User: The target is the iron-sulfur cluster assembly protein CyaY from Thioalkalivibrio sulfidiphilus.

Target sequence: MADISFSLHAEQTLESLLERMSEFDALADLDMDIIDGVLTLEFDDGGKLILNRQEAASQIWLASPEGPAHFGYDADRDAWLNDRTGESLTDTLNRVLSAGCGETIRL

Starting minibinder: SPPNSPNATVIRTMLAQVLYEAASPDIPLPDLEDPNLTAKEAVKQAKEYLEKLPISKKVKETLEKIEKAKTDDEILDYAIKLLIAVRNQ

Predicted starting complex, target first:
Amino acid sequence: MADISFSLHAEQTLESLLERMSEFDALADLDMDIIDGVLTLEFDDGGKLILNRQEAASQIWLASPEGPAHFGYDADRDAWLNDRTGESLTDTLNRVLSAGCGETIRL
Amino acid sequence: SPPNSPNATVIRTMLAQVLYEAASPDIPLPDLEDPNLTAKEAVKQAKEYLEKLPISKKVKETLEKIEKAKTDDEILDYAIKLLIAVRNQ
Repeated sequence: MADISFSLHAEQTLESLLERMSEFDALADLDMDIIDGVLTLEFDDGGKLILNRQEAASQIWLASPEGPAHFGYDADRDAWLNDRTGESLTDTLNRVLSAGCGETIRL
Repeated sequence: SPPNSPNATVIRTMLAQVLYEAASPDIPLPDLEDPNLTAKEAVKQAKEYLEKLPISKKVKETLEKIEKAKTDDEILDYAIKLLIAVRNQ
């Protein structure tokens, strides 16, 4: 069976994150978009956050001021986990978004 | 911009992703995430790598634009477009 669960799941994850980010007043007016599996967000100071659906690795890849991070899905934990540190995608984003907008963000 | 700036870090990360997506097993990838590289040096290395591959016209056009870019914002915008162009060629 093709890995339909990764492609669809990653796409749903990015769309859900965009929707959730849009619900925060601190983030709602920022430039945010998803194009071809690439979610981009630009902070007011010009900093960027980019999430990329990396099909060949079956991972979501993050580019941010903290540097690269690669997240694989762990079905037992129902979470995308950093393949080096084990930190969740959500915890990483909360930190990066909070730093970028100057307010606490908890997705 | 300086190699350690947040914008340079994001640009190098995105260009490394572009090359990962385009890679040929016969041509080893450069280390674009080297923190000593400026954004412009990373663009140069990415361009040199991609030009060794059978790249589409759209990829070539995007490379010309990123090379002409003057600001980190422009470089990053074209790096994202380059990723999408490589993905779709």

Reply: Every structure and binding effect discussed here is a computed prediction, not a measurement.

User: Binder M14 rests against target I50 and A63. Is it correct that the M14→K variant outperforms the starting sequence?

Reply: Incorrect; it is predicted to do far worse, and no reliable bound arrangement emerges. Burying a charge against this nonpolar patch is probably too costly. The start remains the parent sequence, the one each variant builds on until something beats it.

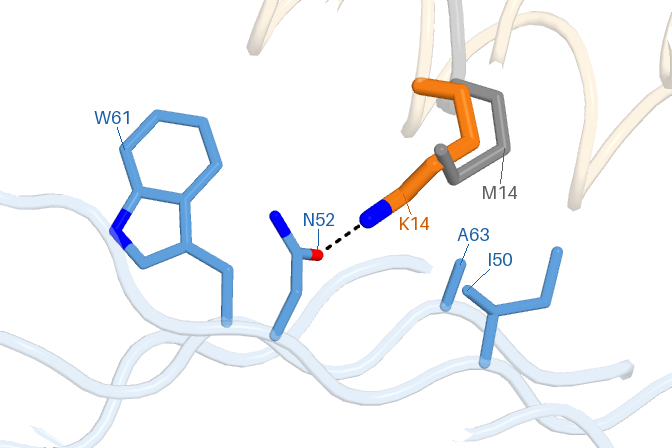
M14→K, with the old side chain gray, the new one orange, and target I50, N52, W61 and A63 blue. Dashes in these pictures mark polar contacts in a single prediction; the discussion ignores those that don't recur across predictions.

User: Binder D73 forms a salt bridge with target K48, L76 touches target K48 and I50, and R87 hydrogen-bonds to target N52 and the D36 and R53 backbones. Does D73→S + L76→V + R87→Q weaken binding?

Reply: No, predicted binding is about unchanged, so the parent sequence stays. S73 loses the salt bridge, V76 keeps only target K48, and Q87 only target N52. New bonds from binder N7 to the target backbone may compensate.

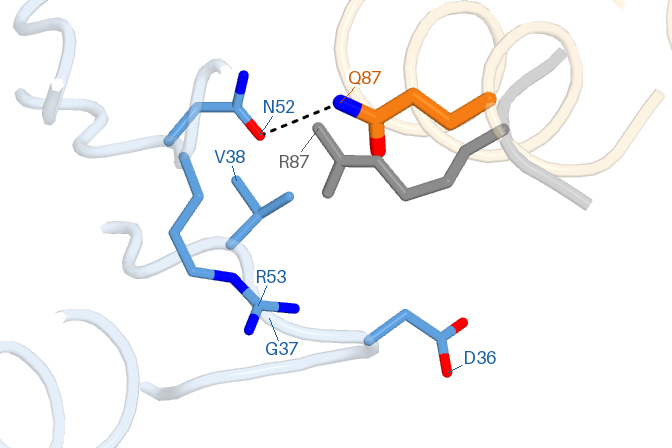
R87→Q beside target D36, N52 and R53.

User: Binder E33 touches target P68, with L76 and R87 placed as before. Is E33→M + L76→F + R87→W favourable?

Reply: No, it is modelled as strongly unfavourable. M33 and F76 keep the old partners, but W87 trades hydrogen bonds for packing against target R53 and E55, and binder Q17 loses its bond to target N52. Those polar losses may contribute.

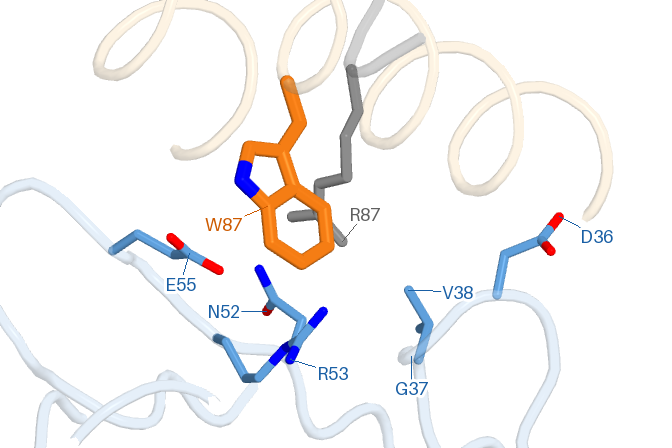
R87→W beside target D36, N52, R53 and E55.

User: Binder Y20 lies against target Q54 and W61, E21 grazes target Q54, and L76 meets target K48 and I50. Does Y20→F + E21→P + L76→I outperform the parent sequence?

Reply: Yes, slightly in the prediction, and it becomes the parent sequence. F20 adds target A56 and A57, P21 still grazes target Q54, and I76 keeps only target K48. Broader nonpolar packing may help, though no single mutation can be credited.

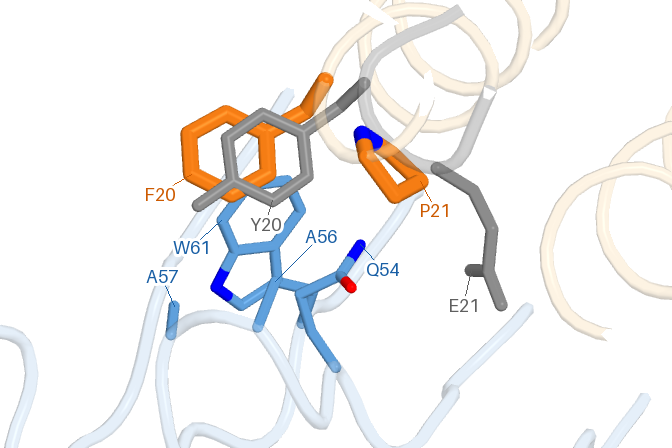
Y20→F + E21→P beside target Q54, A56, A57 and W61.

User: Binder T13 touches target A63 and P68, P21 skims target Q54, and I84 meets target D36 and V38. Does T13→V + P21→L + I84→K weaken binding?

Reply: No, computed binding is similar, and the mutations are not kept. V13 adds target G67, L21 stays peripheral, and K84 bonds to the target's I35 backbone. Reduced packing by binder F20 may cancel these gains.

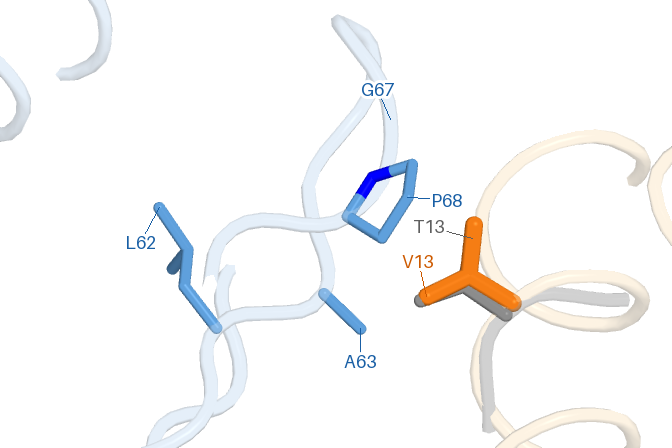
T13→V beside target A63, G67 and P68.

User: Binder N7 brushes target G46 through K48, M14 touches target I50, and I76 target K48. Is N7→H + M14→Q + I76→W a favourable change?

Reply: No, predicted binding falls sharply. H7 bonds to the target's G46 backbone, Q14 still meets target I50, and W76 spreads over target T40, K48 and I50. Polarity at 14 or bulk at 76 may disturb the fit, as binder F20 loses packing.

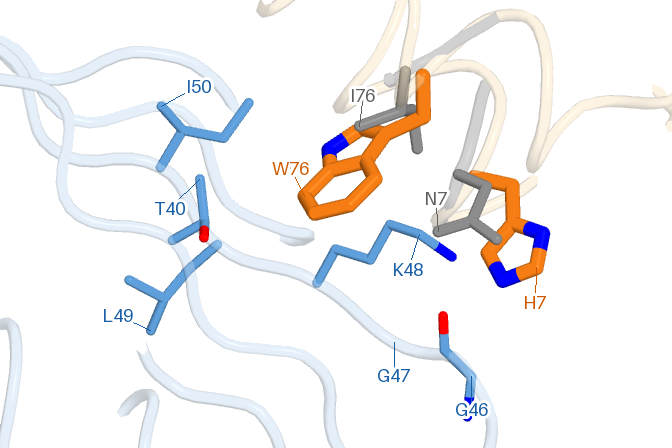
I76→W + N7→H beside target T40, G46, K48 and I50.

User: Binder I76 touches target K48, L83 touches target N52, and R87 bonds to the target's D36 backbone near R53. Is it correct that I76→Q + L83→H + R87→Q outperforms the parent sequence?

Reply: Incorrect; it is expected to underperform badly. Q76 and Q87 retain target K48 and D36 respectively, and H83 bonds to target N52. Stripping water from the newly polar side chains may cost more than that bond repays.

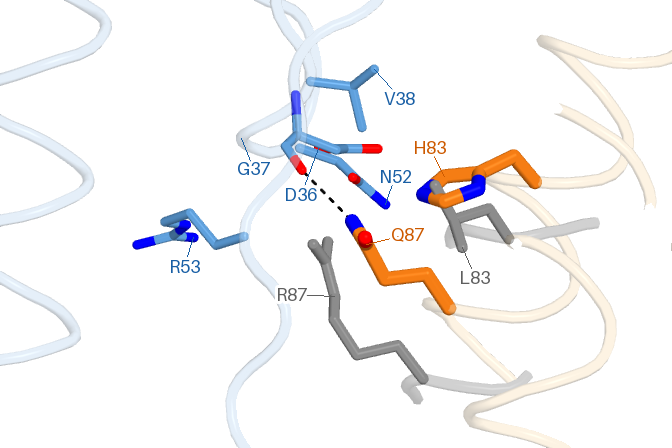
R87→Q + L83→H beside target D36, N52 and R53.

User: Binder I76 leans on target K48. Does I76→L alone make a weaker binder?

Reply: Yes, slightly weaker by prediction, so I76 stays. L76 adds target I50, and binder D77 gains a salt bridge with target K48. These contacts do not explain the decline.

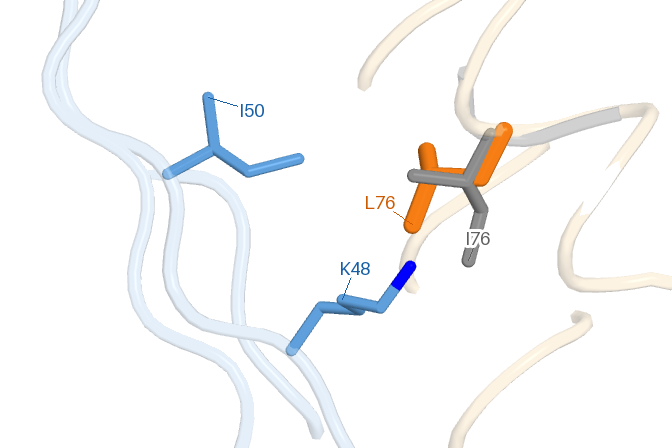
I76→L beside target K48 and I50.

User: Binder F20 covers target Q54, A56, A57 and W61, E33 grazes target P68, and R87 bonds to the target's D36 backbone. Is F20→S + E33→I + R87→E favourable?

Reply: No, it is computed to be unfavourable. S20 keeps only target W61, I33 has no lasting contact, and E87 bonds to target Q54 and the E55 backbone. Losing the aromatic ring plausibly hurts, as may the loss of binder Q17's hydrogen bonds.

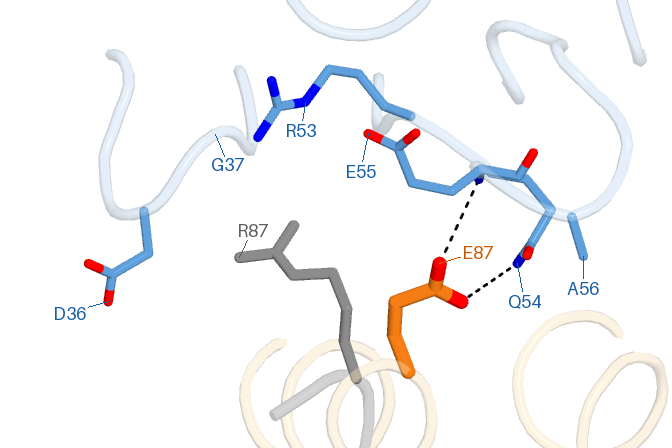
R87→E beside target D36, R53, Q54 and E55.

User: Binder A16 and I66 make no stable target contact, while F20 covers that same patch. Does A16→S + F20→Y + I66→L outperform the parent sequence?

Reply: No, predicted performance is on par, and the parent sequence stands. Y20 keeps the same partners, while S16 and L66 stay uninvolved. Either ring seems to serve here.

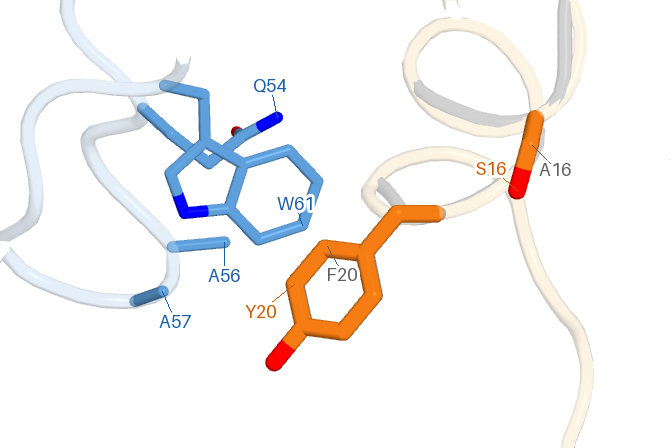
F20→Y + A16→S with target Q54, A56, A57 and W61.

User: Binder T9 skims the target's S64 to G67 loop, L83 touches target N52, and R87 bonds to the target's D36 backbone. Does T9→H + L83→W + R87→W weaken binding?

Reply: Yes, modelled binding is far weaker. H9 bonds to the target's P65 backbone, and both tryptophans reach target W61. They may crowd binder Q17, which loses its bond to target N52.

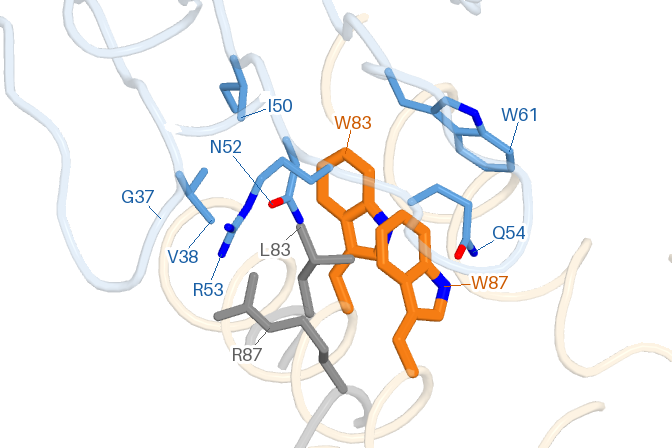
R87→W + L83→W beside target N52, R53, Q54 and W61.

User: Binder V10 touches target S64 and P65, and T13 target A63 and P68. Binder Q17 lies on target W61, bonding to target N52 and the L62 backbone. Is V10→Q + T13→L + Q17→L favourable?

Reply: No, the prediction is strongly unfavourable, with no dependable complex to inspect. Leucine cannot make glutamine's side-chain hydrogen bonds, and larger residues at 10 and 13 may fit poorly, but these effects cannot be separated.

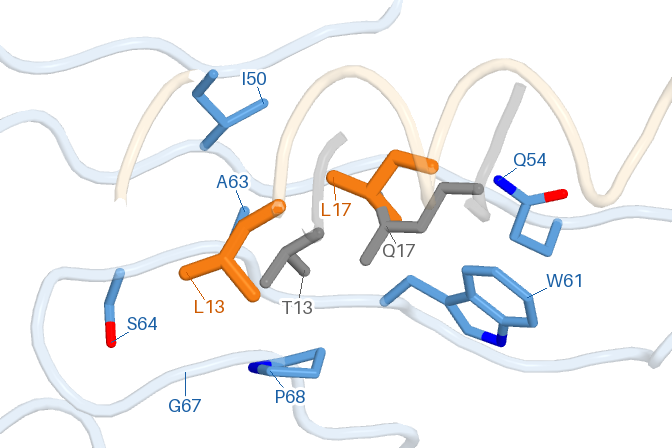
Q17→L + T13→L with target Q54, W61, A63 and P68.

User: Binder P6 touches target P65, M14 target I50, and R87 the target's D36 backbone. Is it correct that P6→I + M14→W + R87→Y outperforms the parent sequence?

Reply: Incorrect; it is predicted to fare far worse, and its placement on the target is uncertain. Tryptophan may be too bulky for methionine's space, although the other mutations could share the blame.

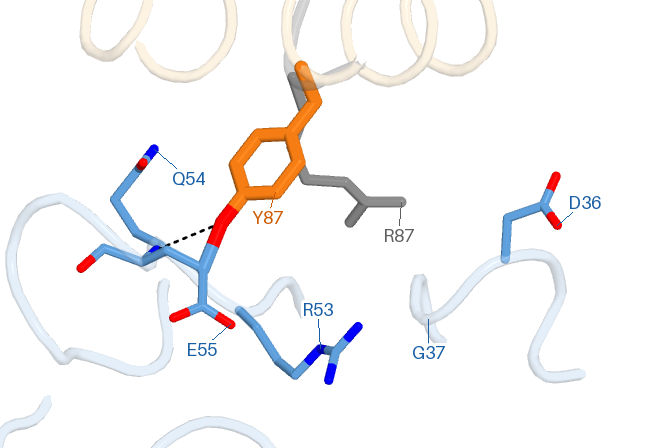
R87→Y with target D36, R53, Q54 and E55.

User: Binder T9 brushes the target's S64 to G67 loop, T13 meets target A63 and P68, and P21 grazes target Q54. Does T9→I + T13→A + P21→K make a weaker binder?

Reply: No, a stronger one by prediction, and it becomes the parent sequence. The mutated positions keep their contacts, while binder R87 regains a bond to target N52. Alanine may fit more snugly, and replacing threonine and proline may steady the first helix.

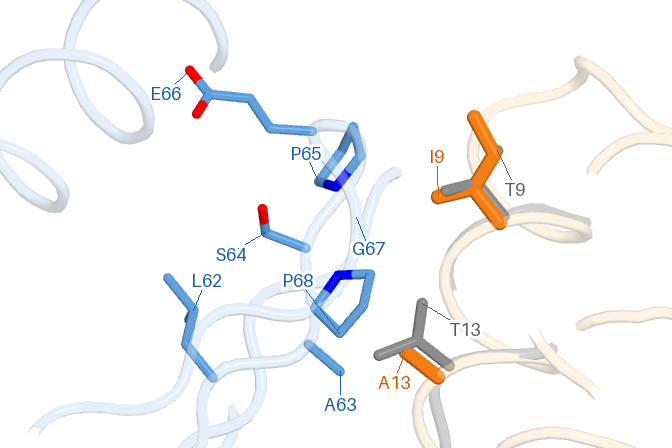
T13→A + T9→I beside target A63 through P68.

User: Binder V10 now touches target A63, S64 and P65, K21 skims target Q54, and I84 meets target D36 and V38. Is V10→L + K21→E + I84→N favourable?

Reply: No, expected binding is much worse. L10 exchanges target P65 for K48, E21 stays peripheral, and N84 loses target V38. Leucine may displace the first helix, since binder P6 and M14 also lose contacts, while asparagine gives up nonpolar packing.

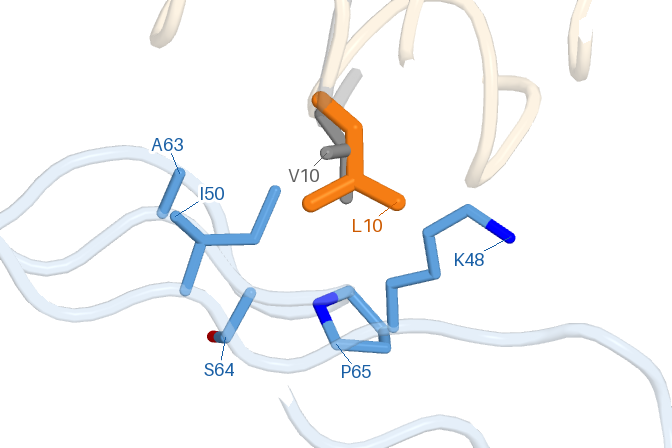
V10→L beside target K48, A63, S64 and P65.

User: Binder A13 touches target A63 and P68, F20 touches target Q54 and W61, and D73 pairs with target K48 near E42. Does A13→T + F20→Y + D73→S outperform the parent sequence?

Reply: No, it is computed to underperform. T13 and Y20 keep the same partners, S73 loses the salt bridge, and binder Q17 loses its bond to target N52. Y20 and S73 each appear in earlier neutral variants, which casts suspicion on T13 without isolating it.

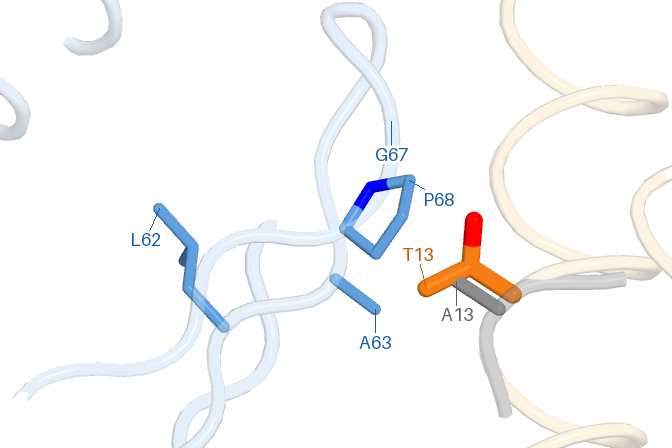
A13→T beside target A63, G67 and P68.

User: Binder Q17 bonds to target N52 and rests on target W61. Does Q17→N weaken binding?

Reply: No, predicted binding is stronger, making this the parent sequence. N17 keeps those partners and bonds to target Q54 through both side chain and backbone. The shorter amide probably suits the spacing of this polar patch.

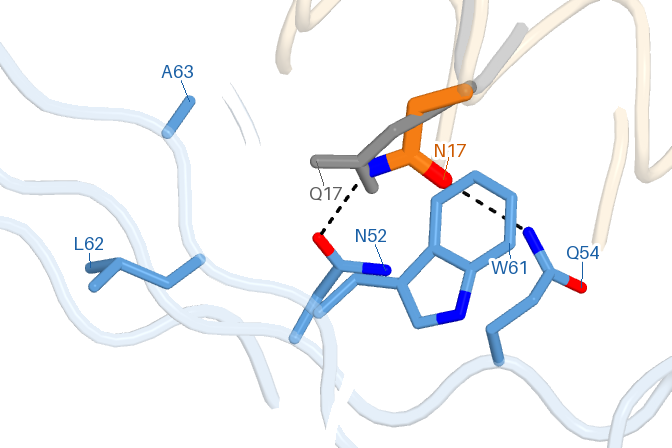
Q17→N beside target N52, Q54 and W61.

User: Binder A23 has no lasting target contact, D73 pairs with target K48, and I80 touches target V38 and I50. Is A23→R + D73→S + I80→V favourable?

Reply: It is modelled as neutral and is not kept. R23 stays uninvolved, S73 hydrogen-bonds to target K48, and V80 adds target T40. A new salt bridge from binder K21 to target E55 may offset binder N17's lost bonds to target Q54.

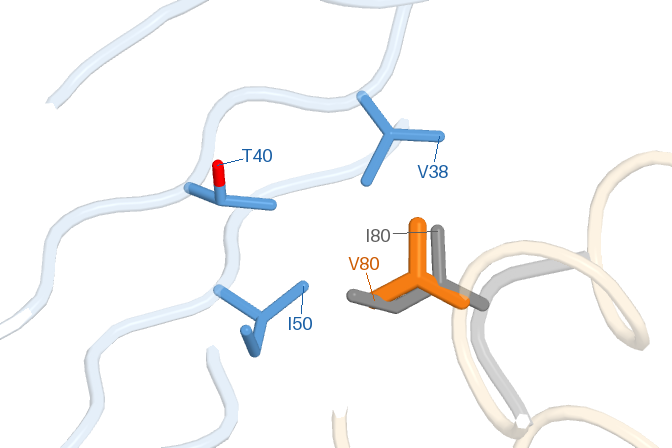
I80→V beside target V38, T40 and I50.

User: Which design ranks best overall?

Reply: The one carrying T9→I + T13→A + Q17→N + Y20→F + E21→K + L76→I relative to the start. It is predicted to bind far better, with a confidently modelled interface.

Its sequence: SPPNSPNAIVIRAMLANVLFKAASPDIPLPDLEDPNLTAKEAVKQAKEYLEKLPISKKVKETLEKIEKAKTDDEIIDYAIKLLIAVRNQ

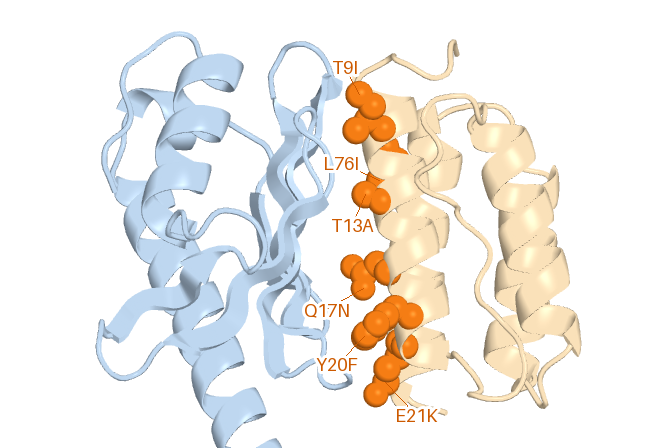
The whole final complex, with the target pale blue, the binder pale orange and side chains differing from the start as orange spheres.

User: What does this target want from a binder?

Reply: On the binder's first helix, the predictions favour compact V10 and A13 against the target's A63 to P68 stretch, and flexible, nonpolar M14 over target I50 and A63. They also favour a short amide, N17, bonding to target N52 and Q54, and an aromatic ring at 20 against target W61.

On the fourth helix, isoleucine at 76 slightly beats leucine beside target K48. Aliphatic I80, L83 and I84 cover the surface around target V38, I50 and N52. Binder D73 and R87 add polar contacts, though serine and glutamine, respectively, are tolerated in some combinations.

The clearest thing to avoid is lysine at 14. On the less certain evidence of combined mutations, the predictions also disfavour larger residues at 10, leucine at 17, serine at 20, aromatic bulk at 14, 76, 83 or 87, and polar replacements at 14, 76 or 83.